# Designing a minibinder against a DUF4760 domain-containing protein

The target is a bacterial DUF4760 domain-containing protein.

Target sequence: MDTYTFFKDFAGPGAAVIASGVAAWITWRFQQQQLTIAKQQAATAQAAAQTARNKLRYDIWEKRFAKYKVVDQHMSTVALWKPGEKLDLLAYLLEVYDARWLFGPEVEQWLQQDLNKAYNQLYIVMNELANRQDLTDDEKQQVFFAAHMGYLQPMYAQRDELFRPYLSMPFQ

Starting binder sequence: MRRADEMSEAELLEAIRSVDERLEELKDLYKRAKAEAEAAGGDPDADAEFDDAKDEMSEELQYLFDLYDDLRDALARKRLQ

Modelled complex:
């Protein structure tokens, strides 16, 4: 077999093999680039979603904490009651009605029913003491403190238990 | 008003938004009514008017709470279908 015949017979099939190998390698490289781009796009989308979730969790936590402070301020105002002061039950309900959006039904029920019932009982005591002209202001305050210890003081532990799961900082 | 069961999810969400807007309006009405009573400086007629306004707002508040609960329950049922 002479040199010319070998190159002629090999050049056609050899070029086809080389061209097919180059095409396969280019196709494989392009597929690898597409996978890398898809992974980068998925990672970017996941990072953006995580950032949005973290912002939402912080925004909700901030609103939850603000509502908790409102409830605590109302409880403290009632606890520091002085003879002649009136409890405004409507103001309380208007300040806490939206807790249903921030907390679960157990917190909503506690605010709307349990704490509100304690406030109504203390309101009755306040009205009775307003009619006791035989008592000094110090004596009225002592009677009210005893009623507060019965109706409202147990509510502090209940408040802490009910709110704690919602007020945990969304840390980690 | 249509029954909550007859409303679409979009109608229920809009009704809920409307109730929330009215609740915010009640908060503003309360604040203004309280400020007017305080500015009157203990006038018995002004105090009586404030008490009447509070009774009216309390009735509407209860109505809005009941309506909100109905809308929320209907929305939950529609989302379970």

All structures and outcomes below are computed, not measured: each effect is judged from the binding interface of a predicted complex.

## 1. A37→Y

Binder residue A37 lies in helix 1 and makes no stable contact with the target. Computed against the starting design, A37→Y is positive for binding, and the variant becomes the parent sequence, on which further mutations are made.

The tyrosine makes no stable contact with the target either, so the contacts do not explain the gain. An effect on the binder's own packing is possible, but that is conjecture.

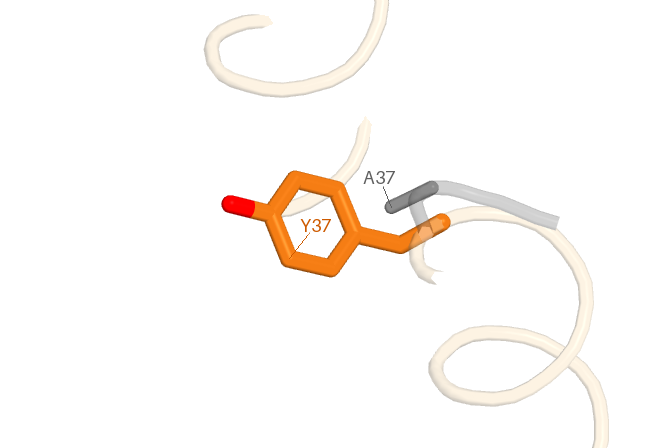
The A37→Y site, with the old side chain in gray and the new one in orange; target residues, blue in these close-ups, are too distant to appear here. The close-ups each come from a single predicted structure, whose polar contacts are dashed; only those that persist from model to model count as bonds in the text.

## 2. Y68→F

In helix 2, the binder's Y68 rests against the target's R100. Y68→F, which removes only the hydroxyl, is predicted to render the binder more potent at binding the target, and it is carried forward.

F68 keeps the contact with R100 and adds one with the target's W101, although binder D20 loses its own packing against that tryptophan. A plain aromatic ring probably fits better beside the indole and the arginine's long side chain, having no hydroxyl that needs water or a hydrogen-bonding partner.

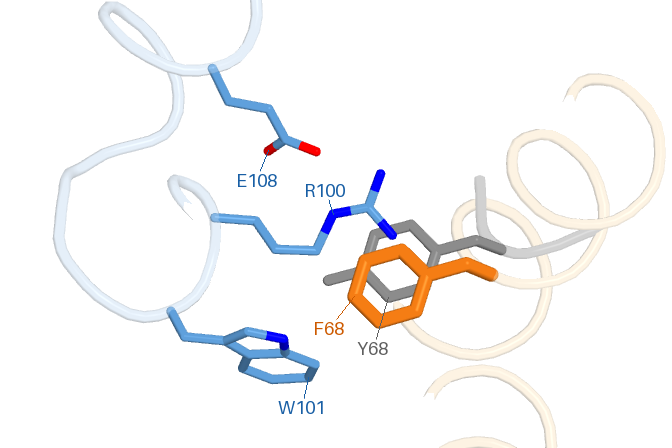
Y68→F, shown with target residues R100, W101 and E108.

## 3. F65→L

F65, one turn earlier in the binder's helix 2, lies against the target's Y97. For the F65→L variant, we'd expect binding to be about on par with the parent sequence's, so phenylalanine stays.

The leucine touches both Y97 and R100 of the target. Elsewhere, binder K27 and L61 gain packing, and binder D69 forms a salt bridge with R100. In exchange, the binder gives up E24's hydrogen bond to Y97, F68's contact with R100 and R72's salt bridge to target E108. These changes may roughly cancel, and an aromatic ring does not appear essential here.

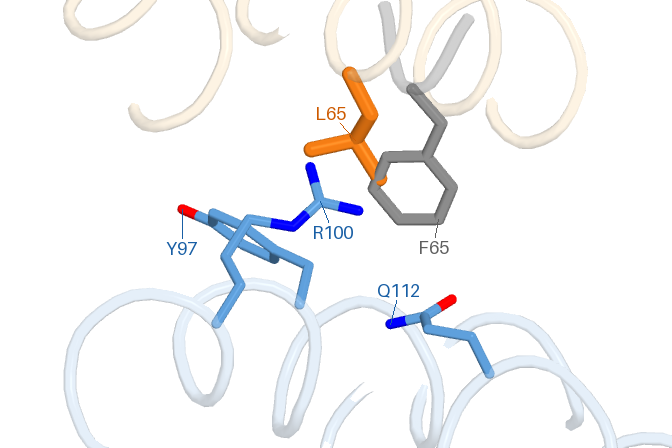
F65→L, shown with target residues Y97, R100 and Q112.

## 4. R72→S

Further along helix 2, binder R72 forms a salt bridge with the target's E108. Following R72→S, the binder is predicted to bind much more weakly, and the mutation is dropped.

The variant has no reliably predicted binding position, so its contacts cannot be read. Serine lacks both the reach and the charge to pair with E108. Its introduction may also leave the repulsion between E108 and the binder's nearby D69 uncompensated.

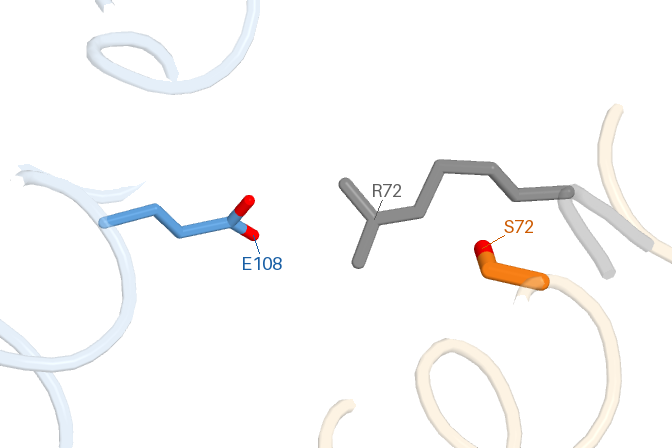
R72→S, shown with target residue E108.

## 5. E24→G

The binder's E24, in helix 1, makes a hydrogen bond to the target's Y97. With E24→G, predicted binding improves over the parent sequence, and the glycine joins A37→Y and Y68→F.

Y97 now hydrogen-bonds to the binder's backbone at this position. On either side, binder D20 regains its packing on target W101, while binder K27 settles against target L94 and forms a salt bridge with E95. Glycine usually costs helix stability, but here removing the side chain seems to let helix 1 sit more snugly against the target.

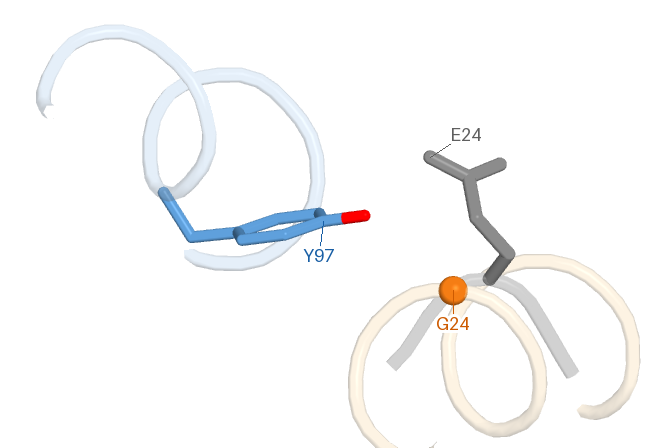
E24→G, shown with target residue Y97.

## 6. K27→W

Binder K27, in helix 1, now touches the target's L94 and pairs with its E95. Carrying K27→W, the binder is expected to be severely impaired in binding relative to the parent sequence, so lysine is retained.

No dependable arrangement of the complex emerges. Lysine can serve both neighbors, offering a flexible hydrocarbon stem to the leucine and a positive tip to the glutamate. Tryptophan cannot make the salt bridge, and its rigid rings may be too bulky for the space.

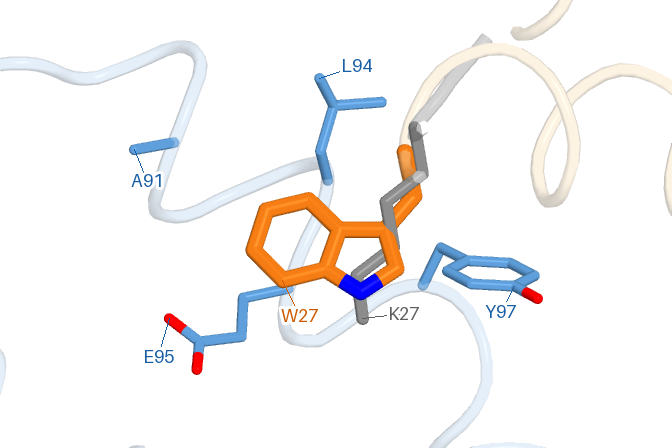
K27→W, shown with target residues A91, L94, E95 and Y97.

## 7. Y30→L

Y30, in the binder's helix 1, lies against the target's D88, L90, A91 and L94, and hydrogen-bonds to D88, a loop residue. Computed against the parent sequence, Y30→L is strongly negative for binding and is discarded.

The variant cannot be placed on the target with confidence. Tyrosine apparently suits this mixed surface because its ring covers the nonpolar residues while its hydroxyl can reach the aspartate. Leucine sacrifices both ring and hydroxyl, so we cannot say which matters more.

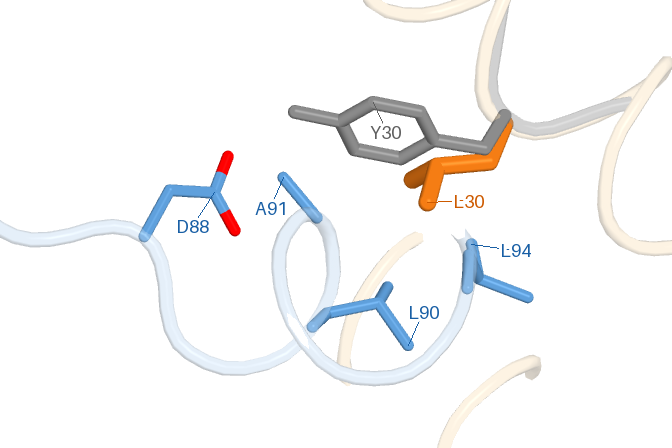
Y30→L, with the variant laid onto the parent's pose beside target residues D88, L90, A91 and L94.

## 8. D20→M

Earlier in helix 1, binder D20 both touches the target's W101 and hydrogen-bonds to it. In the model, D20→M renders the binder far less potent at binding the target, and the parent sequence stands.

Again, the prediction does not settle on a trustworthy complex. Methionine might seem a natural partner for tryptophan, but it is longer than aspartate and a poor acceptor for the indole NH. Either difference could be responsible.

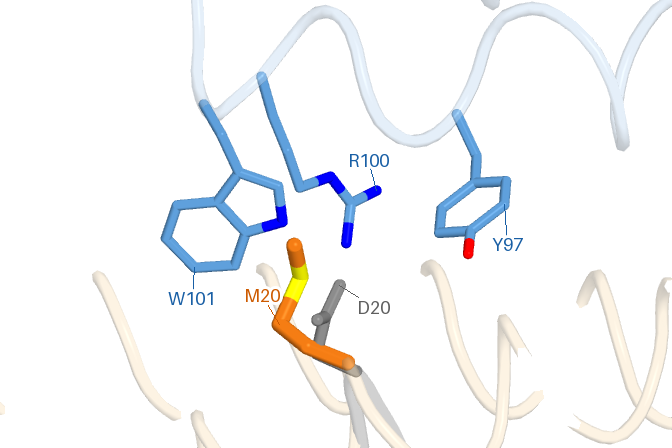
D20→M, with the variant laid onto the parent's pose beside target residues Y97, R100 and W101.

## 9. D20→E

This mutation lengthens binder D20, the partner of target W101, by one methylene while preserving its charge. For the D20→E variant, we'd expect binding to be much weaker than the parent sequence's, so it is not kept.

E20 still touches W101 and hydrogen-bonds to it. However, binder G24 loses its backbone bond to target Y97, and binder K27 leaves target L94. The target's R100 gains a salt bridge with binder D69 but also comes close to the like-charged binder R72. The extra length plausibly nudges helix 1 out of place, showing how a conservative mutation can preserve its own contacts while disturbing others.

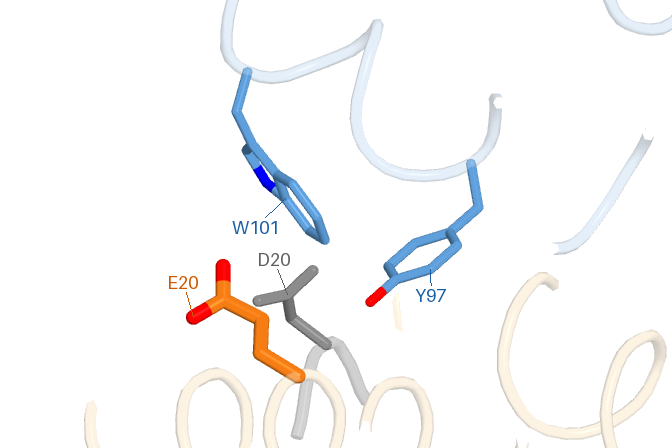
D20→E, shown with target residues Y97 and W101.

## 10. L26→F

Binder L26, in helix 1, only grazes the target's L94. Following L26→F, the binder is predicted to bind far more weakly, and leucine remains.

The phenylalanine gets no better hold on L94. Meanwhile, binder K27 loses its contact with that residue, and binder L61 switches from target L93 to L94. The larger ring probably disturbs neighboring side chains without adding useful contact of its own.

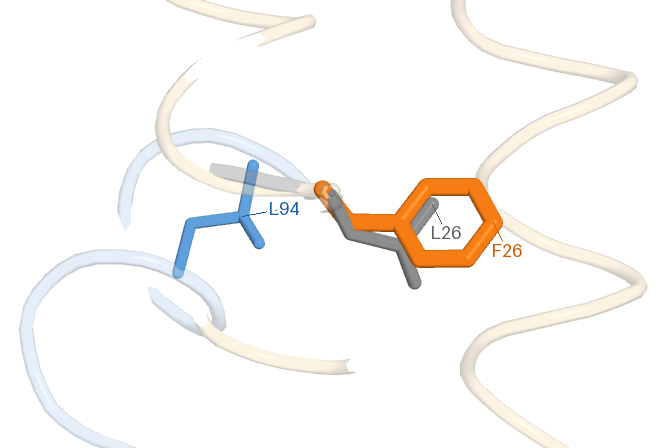
L26→F, shown with target residue L94.

## 11. I16→F

Toward the start of helix 1, binder I16 just brushes the target's W101. With I16→F, computed binding deteriorates sharply versus the parent sequence, and the mutation is set aside.

F16 finds no lasting contact, and the binder shifts on the target. The bond from binder G24 to target Y97 and the packing of binder K27 on target L94 both disappear. Binder D69 does move away from the like-charged target E108, but evidently that is not enough. The ring may simply not fit in the parent's binding position.

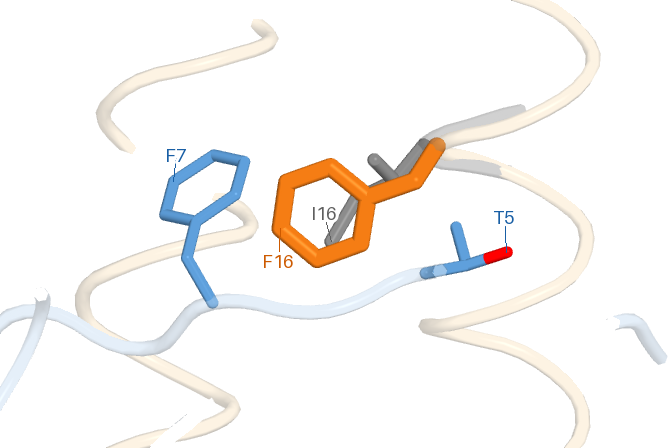
I16→F, with the old binder laid onto the new pose and target residues T5 and F7 drawn.

## 12. S18→D

S18, also in the binder's helix 1, has no persistent contact with the target. Carrying S18→D, the binder is essentially unchanged in predicted binding, and the parent sequence keeps its serine.

The aspartate does not engage the target either. This position presumably faces solvent, where an added charge is easily accommodated.

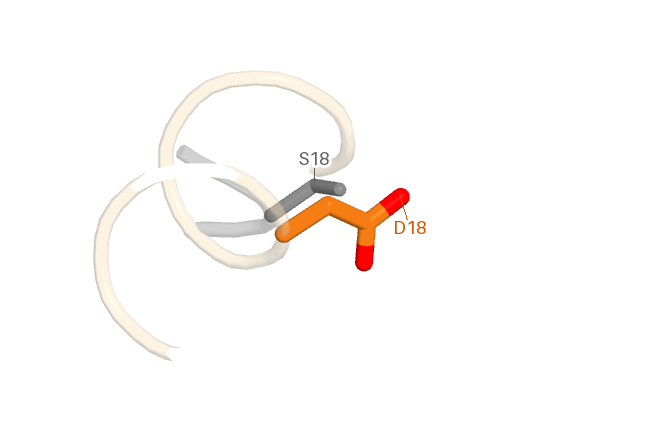
S18→D, with no target residue near enough to be drawn.

## 13. R72→Y

This variant puts an aromatic side chain in place of binder R72, the helix 2 residue that pairs with target E108. Computed against the parent sequence, R72→Y is heavily negative for binding, so arginine stays.

As with serine, no convincing binding position is found. A small and a large neutral replacement both fare badly, which suggests that the positive charge matters and that bulk alone cannot substitute for it.

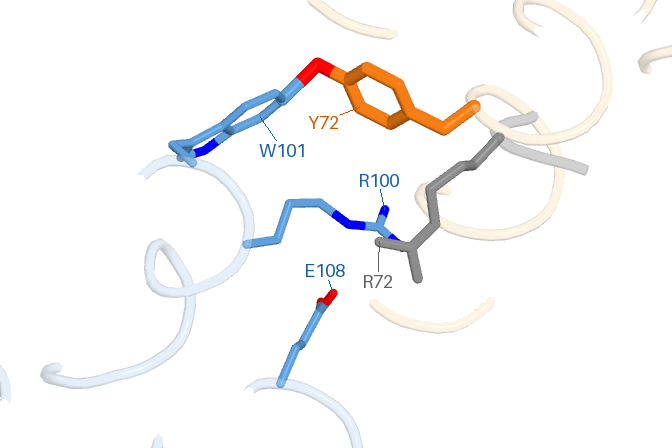
R72→Y, shown with target residues R100, W101 and E108.

## 14. D20→S

Here binder D20, which touches and hydrogen-bonds to target W101, becomes smaller and uncharged. D20→S is predicted to render the binder much less potent at binding the target, and it is not adopted.

Serine still touches W101 but makes no hydrogen bond to it. Binder L61 gains contact with target L94, while the G24–Y97 and K27–L94 contacts between binder and target vanish, as they do with glutamate. Taken together, methionine, glutamate and serine suggest that this site needs a carboxylate at just the reach of aspartate.

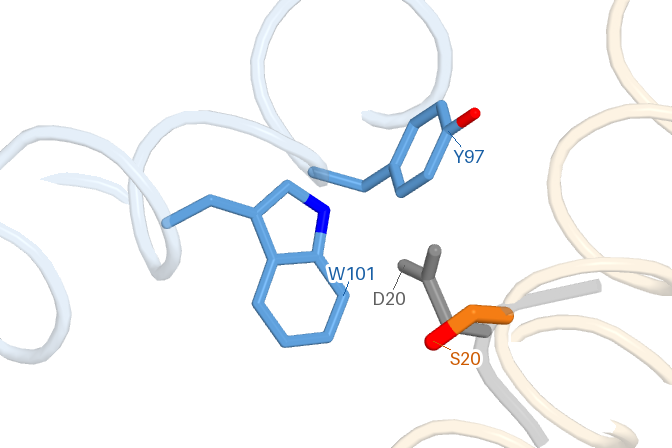
D20→S, shown with target residues Y97 and W101.

## 15. L23→Q

In helix 1, binder L23 sits against the target's Y97. For the L23→Q variant, we'd expect binding to be stronger than the parent sequence's, and it becomes the new parent.

Glutamine preserves the contact with Y97 and adds a hydrogen bond to the target's R100. Binder D20 now forms a salt bridge with R100 too, and in helix 2, L61 and F65 gain packing on target L94 and L93, respectively. The amide likely helps hold the arginine where D20 can pair with it, something leucine's nonpolar tip cannot do.

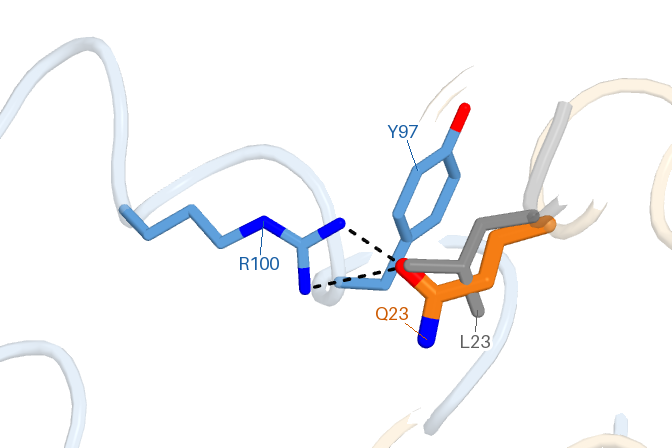
L23→Q, shown with target residues Y97 and R100.

## 16. F68→L

Binder F68, in helix 2, lies against the target's R100 and W101. Following F68→L, the binder is predicted to bind more weakly, so phenylalanine is kept.

Leucine touches R100 but not W101, and separating binder D69 from target E108 does not make up the difference. Of tyrosine, phenylalanine and leucine, only phenylalanine packs against both R100 and W101, which probably explains its advantage.

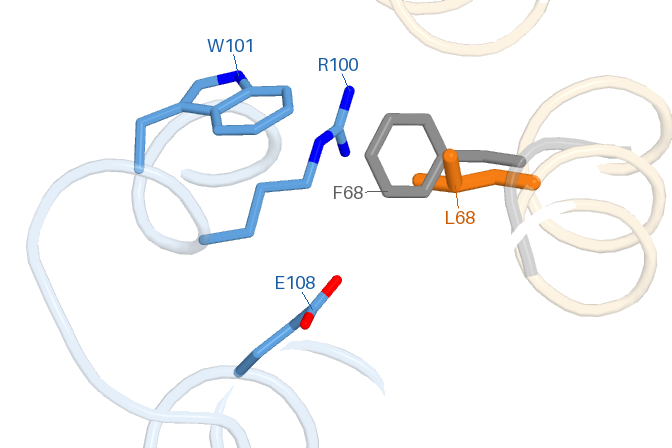
F68→L, shown with target residues R100, W101 and E108.

## What the target wants

The best design carries L23→Q/E24→G/A37→Y/Y68→F. Its interface is confidently modelled, and its predicted binding is far better than the starting design's.

Final binder sequence: MRRADEMSEAELLEAIRSVDERQGELKDLYKRAKAEYEAAGGDPDADAEFDDAKDEMSEELQYLFDLFDDLRDALARKRLQ

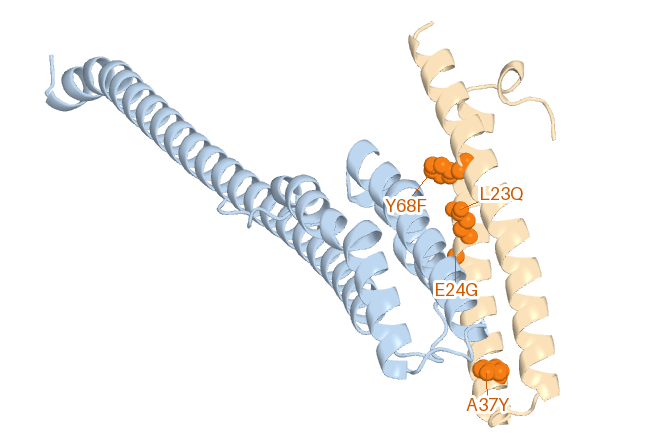
The final complex, with the target in pale blue, the binder in pale orange and the side chains that differ from the start as orange spheres.

Around the target's R100 and W101, the predictions favor aspartate at binder position 20, glutamine at 23 and phenylalanine at 68, combining polar bonds with aromatic packing. Next to target Y97, they favor glycine at 24, where the backbone supplies the hydrogen bond. The target's acidic residues are met by tyrosine at binder position 30 for D88, lysine at 27 for E95 and arginine at 72 for E108.

The nonpolar patch formed by target L90, L93, L94 and Y97 is covered largely by the binder's Y30, M57, L61 and F65, with leucine about as suitable at 65. Binder K54 adds a salt bridge to D88, though positions 54, 57 and 61 are untested. The predicted benefit of Y37 remains unexplained.

The predictions disfavor bulky aromatics at binder positions 16, 26 and 27, leucine at 30 or 68, a neutral residue at 72, and every tested replacement for D20, even glutamate. Overall, they favor side chains that match this surface in length and polarity and leave helix 1 closely seated against it.